Designing a nanobody against CutA

The starting design is a nanobody (VHH) modelled against the divalent-cation tolerance protein CutA from Thermoplasmata. Every structure and every change in binding described here comes from computation, not from measurement.

Target: MGHIIVLCTGSEGEATRIAKTLVEEHFVACANVIDAESFFWWNGHVQEEKEKLLIMKTREDVWDNLRDRIKELHSYELPEIIAVPVKYGLEDYLRWIEDMVGEKWKS

Starting design: EVQLVESGGGLVQPGGSLRLSCAASGGTLSTFSIGWFRQAPGKEREFVAAIKPRDGVTAYADSVKGRFTISADNSKNTAYLQMNSLKPEDTAVYYCAKQYFKAPDDWGQGTLVTVSS

In silico complex, binder last:
């Protein structure tokens, strides 16, 4: 079973709601919300924005469904949603992720 | 390039209500999100609310949840911010902007809201 960390940014107005919803709906086992200052090129300029960063832990096999659900919940048309694989983890913690995520919770 | 024009600001007593409008031209509202932001004197601009008109998805700052309601009328190409139970700390210039990506753009000129007894 593969595990991933999914990163997503959002505004203060939605980050907590998205995090809570994804955990409640069992798309992710855990979602951390932390403050971020973002610097990036957009419309020909370097932008500076204060954002929230969601750090989520889940199974690799739910990526397509998670990505689509985040897009549904997010107010941006082009939200930042990327994933990285978990190469190593404490075995019991990874098992907990597997137990908390998936279709068995959604009926 | 989208042009956004705010209207509906004014002076109101604490506890009162106002409805702000953000009329869009040069683009179709269903292809981008609209955000409302505000800036009080001496403070940084802050997020208030956003709507994705295609899906009706909304977001609100904690300070306005339960008091403000954002909506959109695609037939009029206009977004609205209904502000109820207004407080003196809601006093600010309110701006709407396109929120396609994480950086708002195509800003309107702003409309002043003053909440004072």
């Amino acid at each position: 079973m593969g595990h991933i960390i999914v990163l997503c940014t959002g505004s203060e107005g939605e980050a907590t709601r998205i995090a809570k919803t994804l955990v409640e709906e069992h798309f992710v086992a855990c979602a951390n919300v932390i403050d971020a200052e973002s610097f990036f090129w957009w419309n020909g300029h370097v932008q500076e924005e204060k954002e929230k960063l969601l750090i989520m832990k889940t199974r690799e096999d739910v990526w397509d469904n998670l990505r689509d659900r985040i897009k549904e919940l997010h107010s941006y048309e082009l939200p930042e949603i990327i994933a990285v694989p978990v190469k190593y983890g404490l075995e019991d913690y990874l098992r907990w992720i597997e137990d908390m995520v998936g279709e068995k919770w959604k009926s | 390039e989208v042009q956004l024009v705010e209207s509906g600001g004014g002076l109101v007593q604490p506890g009162g209500s106002l409805r702000l409008s953000c009329a869009a031209s040069g683009g179709t509202l269903s292809t981008f999100s609209i955000g409302w932001f505000r800036q009080a004197p001496g403070k940084e601009r802050e997020f208030v609310a956003a709507i994705k008109p295609r899906d009706g998805v909304t977001a609100y700052a904690d300070s306005v949840k339960g008091r403000f309601t954002i909506s959109a009328d695609n037939s009029k190409n206009t977004a609205y911010l209904q502000m109820n139970s207004l407080k003196p700390e809601d006093t600010a210039v309110y701006y709407c902007a396109k929120q396609y990506f994480k950086a708002p753009d195509d800003w309107g000129q702003g409309t002043l809201v003053t909440v004072s007894s």

Residues are numbered sequentially along each chain, without an antibody numbering scheme. The binder's CDR3 lies against target strand residues F40, W42 and E51 and the target loop spanning H74 to E80. CDR1 and CDR2 also reach that loop, while framework residues E44 and R45 form salt bridges with the target's K50 and E49. Each variant makes swaps in the binder and is compared with the template, meaning the best design so far.

1. Is the combination L29->F, V57->N, Y100->F and A103->G an upgrade? No, it is predicted to be a large downgrade, with no reliable placement on the target. In the template, CDR3's Y100 and A103 both rest against target W42, whereas L29 and V57 make little or no contact. The swaps remove a hydroxyl and a methyl group from CDR3, but no single one can be blamed.

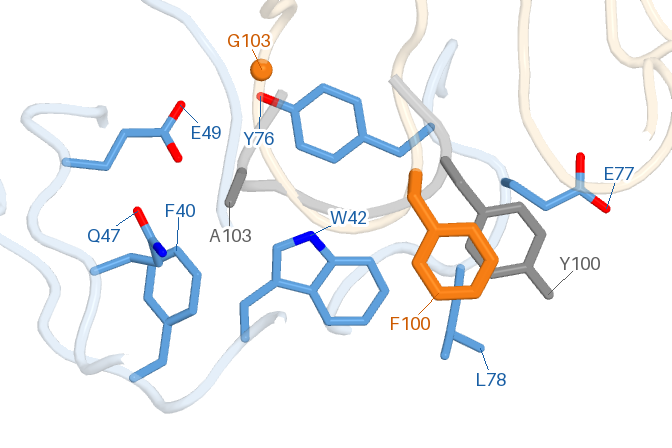
Y100->F and A103->G near target F40, W42 and L78, with old side chains in gray, new ones in orange and target residues in blue. Each close-up shows one of several predicted models, with close polar atoms joined by dashes; a bond that most other predictions lack is treated as absent in the text.

2. Suppose Y100->L were present. Would this become a poorer binder? Yes, a poorer one is predicted. Leucine keeps the backbone hydrogen bonds to target E77 and L78 but loses tyrosine's packing against W42 and L78. Binder R45 also loses its salt bridge to target E49. The broad ring seems to supply something that backbone pairing alone cannot.

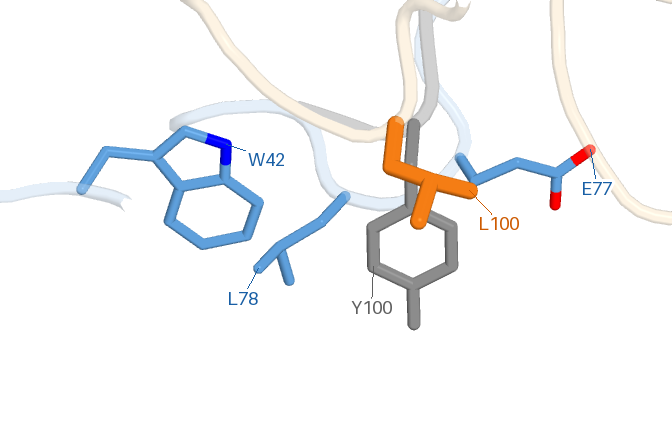
Y100->L beside target W42, E77 and L78.

3. With L29->F, F32->Y, S33->T and D55->I, which way does binding move? Sharply downward in the prediction, which finds no dependable pose. Of the original residues, only CDR1's S33 has a definite partner, hydrogen bonding to the backbone of target S75. Threonine keeps a hydroxyl but adds a branch; its effect cannot be separated from the others.

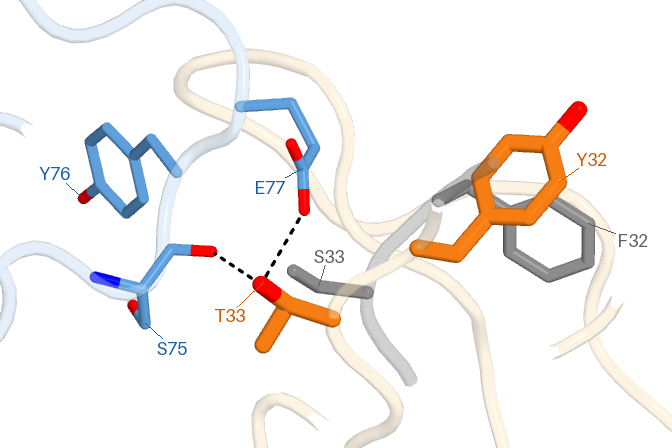
S33->T and F32->Y near target S75, Y76 and E77.

4. Is P104->Q an upgrade? No, a predicted downgrade, and the pose becomes uncertain. This CDR3 proline only grazes target E49, so contacts explain little. Its ring restricts the backbone and may help hold the loop in shape.

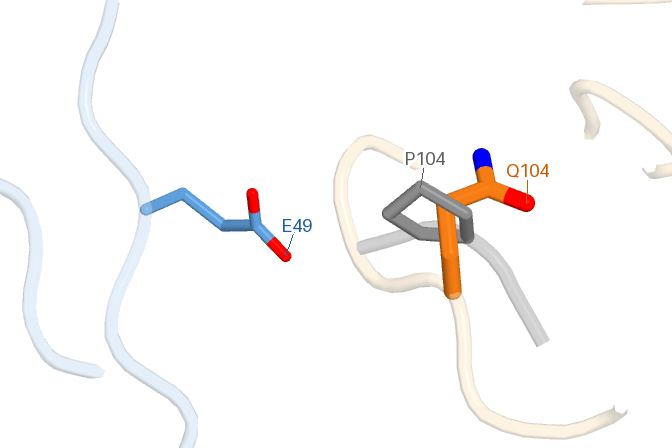
P104->Q near target E49.

5. Suppose S33->P, Y100->R, F101->I and K102->R were present. Would the binder be poorer? Yes, far poorer by prediction, with no convincing complex. The swaps remove the S33 hydroxyl and the CDR3 rings that cover target W42 and L78. They also alter the lysine paired with target E51 and E80, so the loss cannot be assigned to one position.

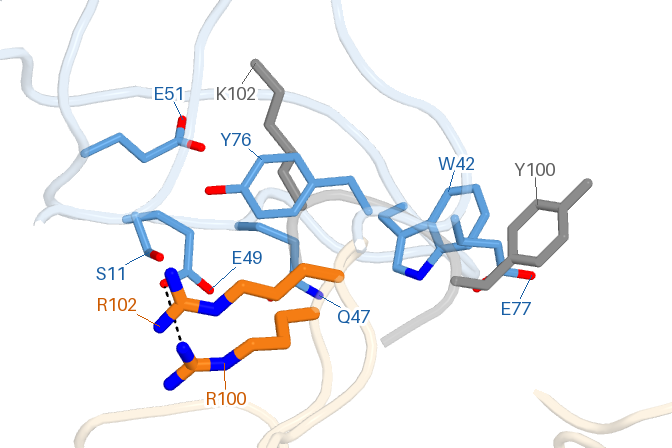
K102->R and Y100->R near target W42, E51, Y76 and E77.

6. Which direction does binding take with A59->V, Y100->P, P104->I and D105->R? Steeply downward, as computed, and the binder's position is unresolved. Proline at 100 lacks the amide hydrogen used in backbone pairing, and arginine reverses the charge of D105, which hydrogen bonds to target W42 and N43. Either could hurt, as could replacing P104 or enlarging A59 against target E14.

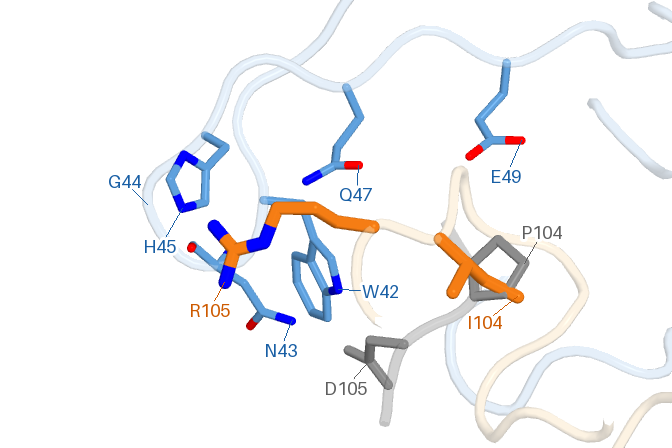
D105->R and P104->I, laid onto the template's pose, near target W42, N43 and E49.

7. Is F32->Y on its own an upgrade? No, a large predicted downgrade, without a trustworthy pose. CDR1's F32 merely brushes target E77, so the contacts do not explain why an added hydroxyl costs so much. This swap could be enough to account for variant 3.

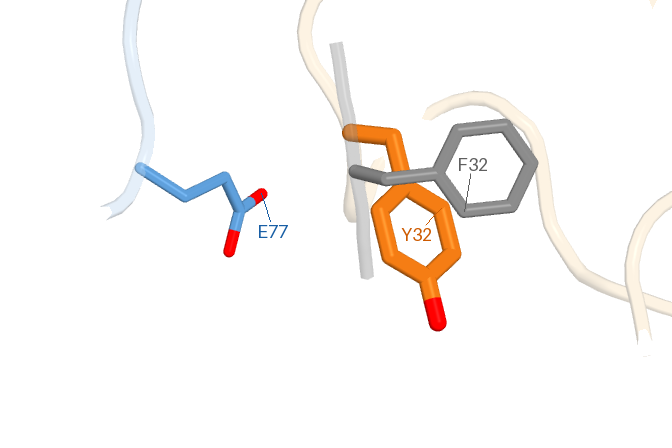
F32->Y near target E77.

8. Suppose Q99->R were present. Would binding be poorer? No, it is predicted to be better. At this CDR3 position, arginine keeps glutamine's contact with target Y76 and adds a hydrogen bond to S11, probably thanks to its longer reach. Binder S33 also settles against target Y76, and binder D62 against target E12. This variant becomes the template.

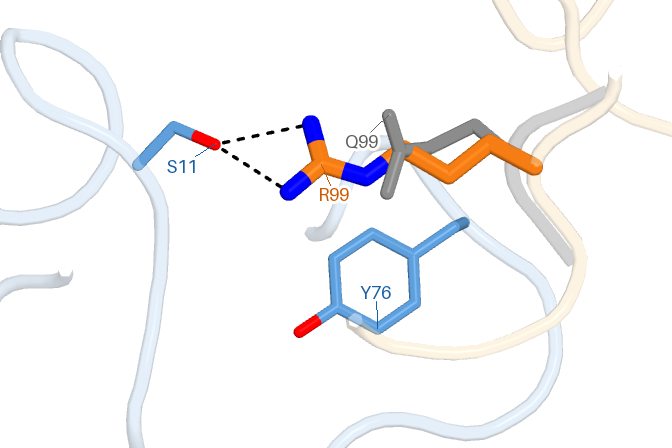
Q99->R with target S11 and Y76.

9. For T58->W, which way does binding go? No clear change is predicted. This CDR2 position hydrogen bonds to target R17 through its backbone, which tryptophan does equally well, and the large ring finds no partner. Binder V57 gains contact with target L73 while S33 loses Y76. The template keeps T58.

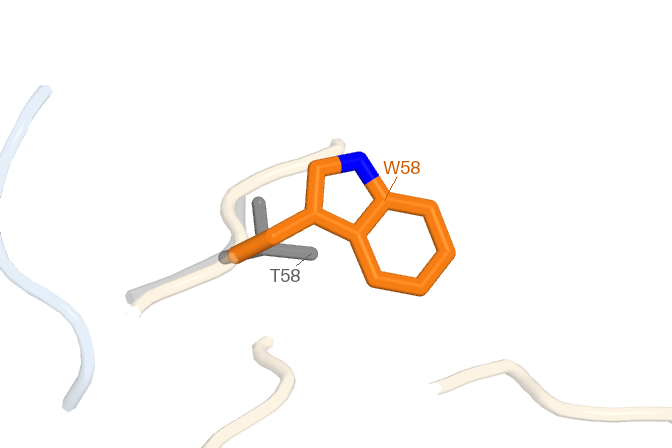
T58->W, with no target residue close enough to be drawn.

10. Is the set T58->L, Y100->W, F101->L and D105->Q an upgrade? No, a large computed downgrade, with no settled pose. Position 58 has just tolerated a bulkier residue, so suspicion falls on CDR3. There the swaps reshape the cover over target F40, W42 and L78 and neutralize the aspartate bonded to N43.

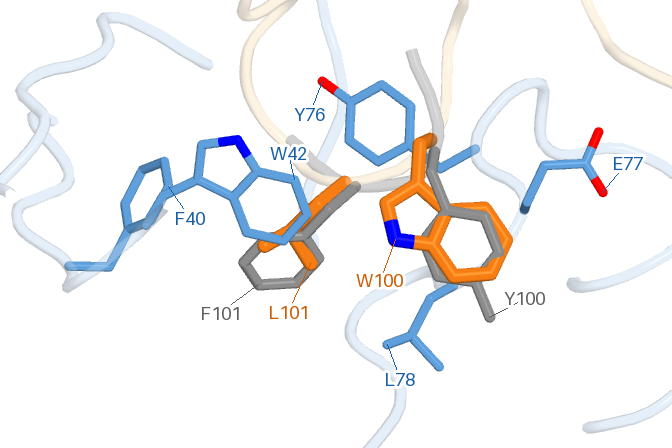
Y100->W and F101->L near target F40, W42 and L78.

11. Suppose S33->T, I51->L, F101->G and K102->F were present. Would this be a poorer binder? Yes, a much poorer one is expected, and it cannot be placed reliably. Glycine removes the ring lying against target F40, W42 and L78, while phenylalanine at 102 cannot form salt bridges with E51 and E80. Both are plausible causes, though neither is isolated.

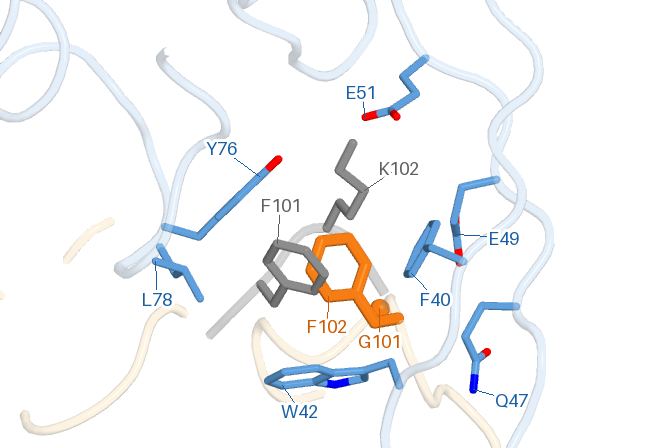
K102->F and F101->G, laid onto the template's pose, near target F40, W42, E51 and L78.

12. In which direction does K102->R alone move binding? Upward: predicted binding improves. Arginine retains the salt bridges to target E51 and E80 and the contact with F40, trades a hydrogen bond to T9 for one to S38, and reaches Y76. Its flat, charged tip probably suits this mixed acidic and aromatic site. Binder A103 gains contact with target E49, although R45 loses its salt bridge there. R102 joins R99 in the template.

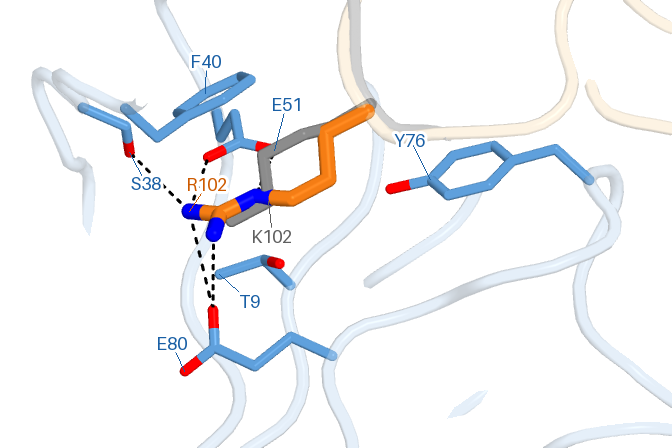
K102->R among target T9, S38, F40, E51, Y76 and E80.

13. Do T31->S, F32->I, F101->Y and P104->V make an upgrade? No, a large predicted downgrade. Tyrosine at 101 still meets target F40, W42 and L78, and the other swapped positions remain marginal. Binder S33 and R99 gain hydrogen bonds, but S33, R102 and A103 lose packing against target Y76, E51 and E49, respectively. These shifts do not clearly explain so large a drop.

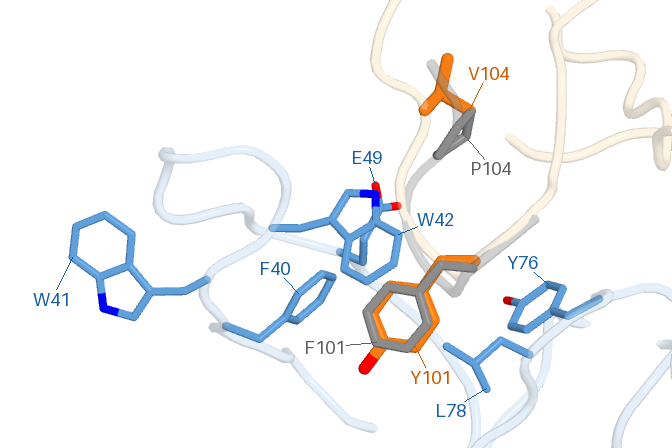
F101->Y and P104->V near target F40, W42, E49 and L78.

14. Suppose S33->R were present. Would the binder become poorer? Yes, far poorer in the prediction. Arginine lies along target S75 to E77 and hydrogen bonds to the backbone of H74 and Y76 instead of S75. Binder K52, however, exchanges its bonds to the target's K71 and H74 backbone for one to E72, and binder E44 loses its salt bridge with target K50. The long side chain appears to gain contacts by dislodging established ones.

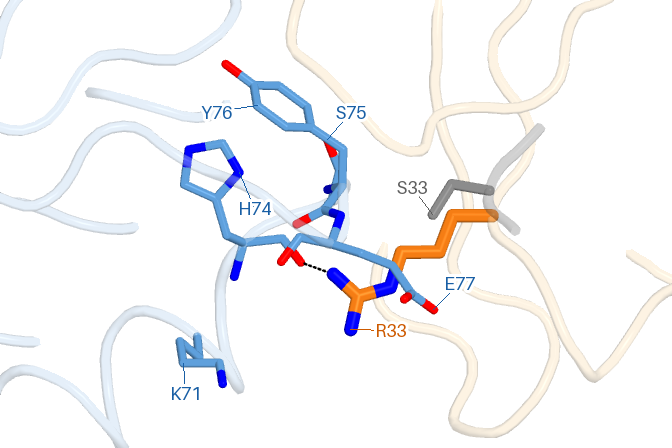
S33->R beside target H74, S75, Y76 and E77.

15. Which way does Y100->E take binding? Downward: modelled binding deteriorates. Glutamate still meets target W42 and pairs with the L78 backbone, but loses the backbone bond to E77 and the packing against E77 and L78. A negative charge beside E77 is probably unwelcome and, as with leucine, the ring is missing.

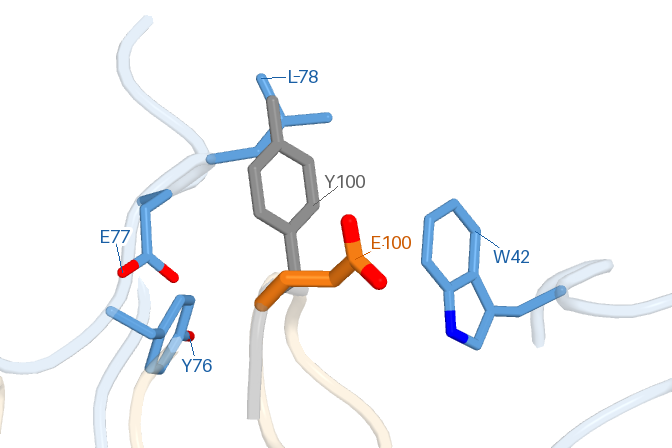
Y100->E near target W42, E77 and L78.

16. Is I51->F an upgrade? No, more of a predicted sidegrade. CDR2's I51 only skims target S75, and phenylalanine makes no lasting contact, so the extra bulk seems to offer nothing. Binder S33 trades packing against target Y76 for a hydrogen bond to E77. The template keeps I51.

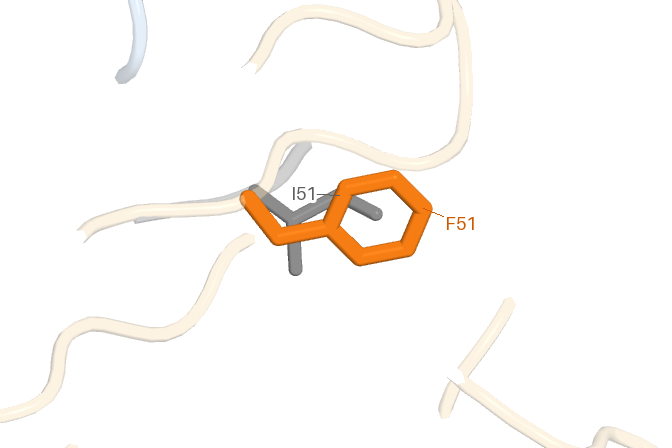
I51->F, with no target residue near enough to be shown.

17. Suppose S33->L were present. Would binding be poorer? Yes, much poorer as computed, with no credible pose. Leucine cannot reproduce serine's hydrogen bond to the target's S75 backbone and needs more room beside Y76. Together with the arginine result, this suggests a site suited to a small polar residue.

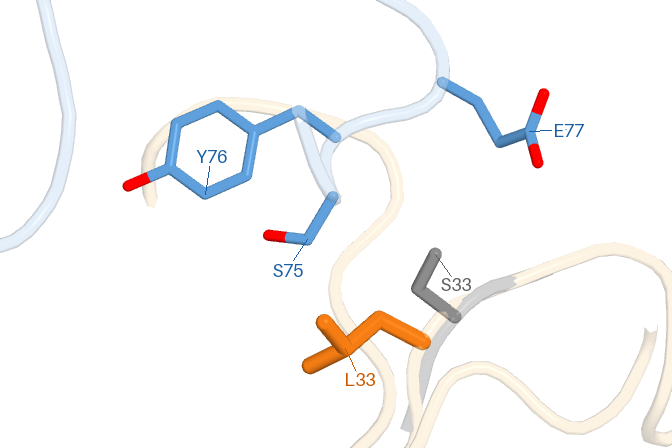
S33->L near target S75, Y76 and E77.

18. With R54->K, Y100->L, F101->G and D105->E, where does binding go? Far downward, by prediction. Lysine at 54 loses the template's salt bridge with target E77. Leucine at 100 no longer reaches W42, and glycine gives up F101's packing against F40, W42 and L78. Glutamate at 105 keeps the hydrogen bonds to W42 and N43. Losing both rings probably matters, though the swaps' shares are unknown.

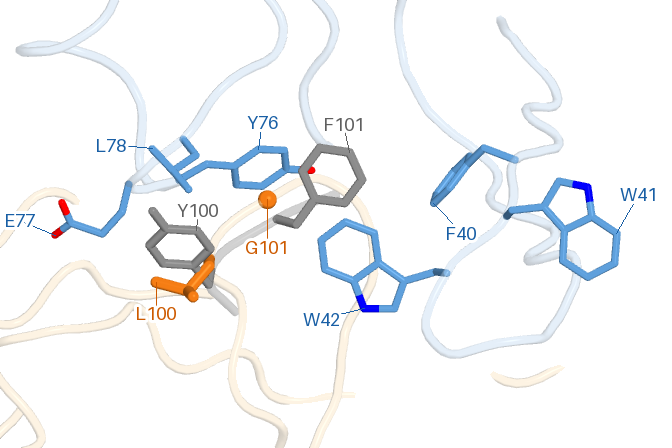
Y100->L and F101->G near target F40, W42, E77 and L78.

19. Is the combination F32->W, K52->R, P53->L and D55->N an upgrade? Yes, a predicted upgrade, and it becomes the template. In CDR2, R52 keeps lysine's hydrogen bonds to the backbone of target K71 and H74, adding a salt bridge to E77 and packing against Y76 and E77. N55 forms a new hydrogen bond to the E72 backbone, and dropping the negative charge may suit this acidic surface. W32 and L53 make no lasting contact. The contacts point to R52 and N55, but neither is tested alone.

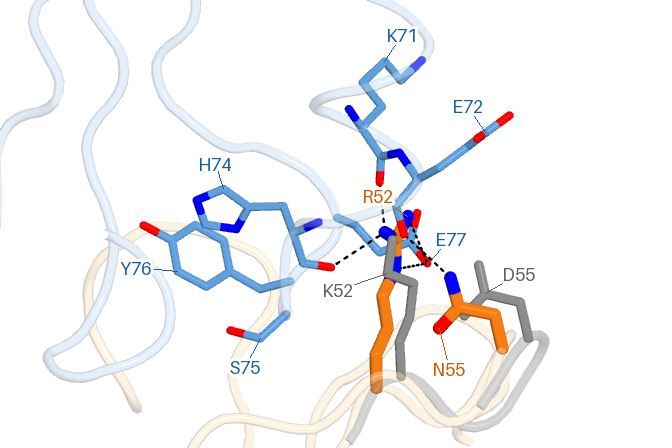
K52->R and D55->N along target K71, E72, H74, Y76 and E77.

The best design overall is variant 19, carrying F32->W, K52->R, P53->L, D55->N, Q99->R and K102->R. It is predicted to bind far better than the starting design, and its modelled interface is a confident one.

Final design: EVQLVESGGGLVQPGGSLRLSCAASGGTLSTWSIGWFRQAPGKEREFVAAIRLRNGVTAYADSVKGRFTISADNSKNTAYLQMNSLKPEDTAVYYCAKRYFRAPDDWGQGTLVTVSS

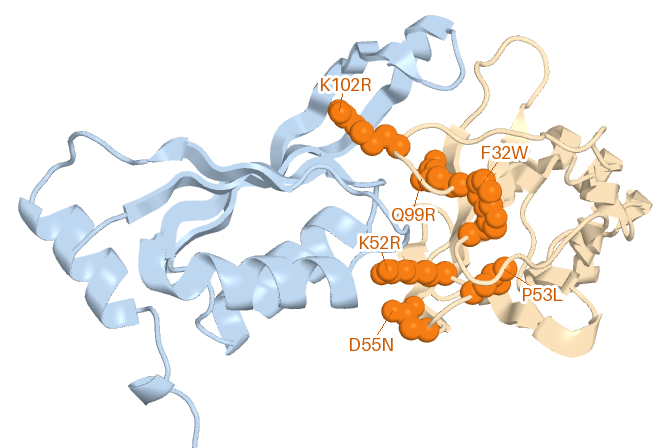
The whole final complex, with the target pale blue, the binder pale orange and side chains that differ from the start as orange spheres.

Against this target, the predictions favor a CDR3 with aromatic Y100 and F101 covering target F40, W42 and L78, and with position 100 pairing backbone to backbone with E77 and L78. They favor arginines on either side, R99 reaching target S11 and Y76, and R102 engaging E51 and E80. Along the target's K71 to E77 stretch, they favor a small polar S33, with CDR2 supplying positive charge and hydrogen bonds to the target backbone through R52, R54 and N55, although support for those CDR2 residues comes only from combined swaps.

The predictions argue against bulk at binder position 33, leucine or glutamate at 100, and replacing P104. Tyrosine at 32 also fares badly, even though the best design has tryptophan there. Larger rings at 51 and 58 bring no predicted gain, and added contacts seem to help only when the neighboring anchors stay in place.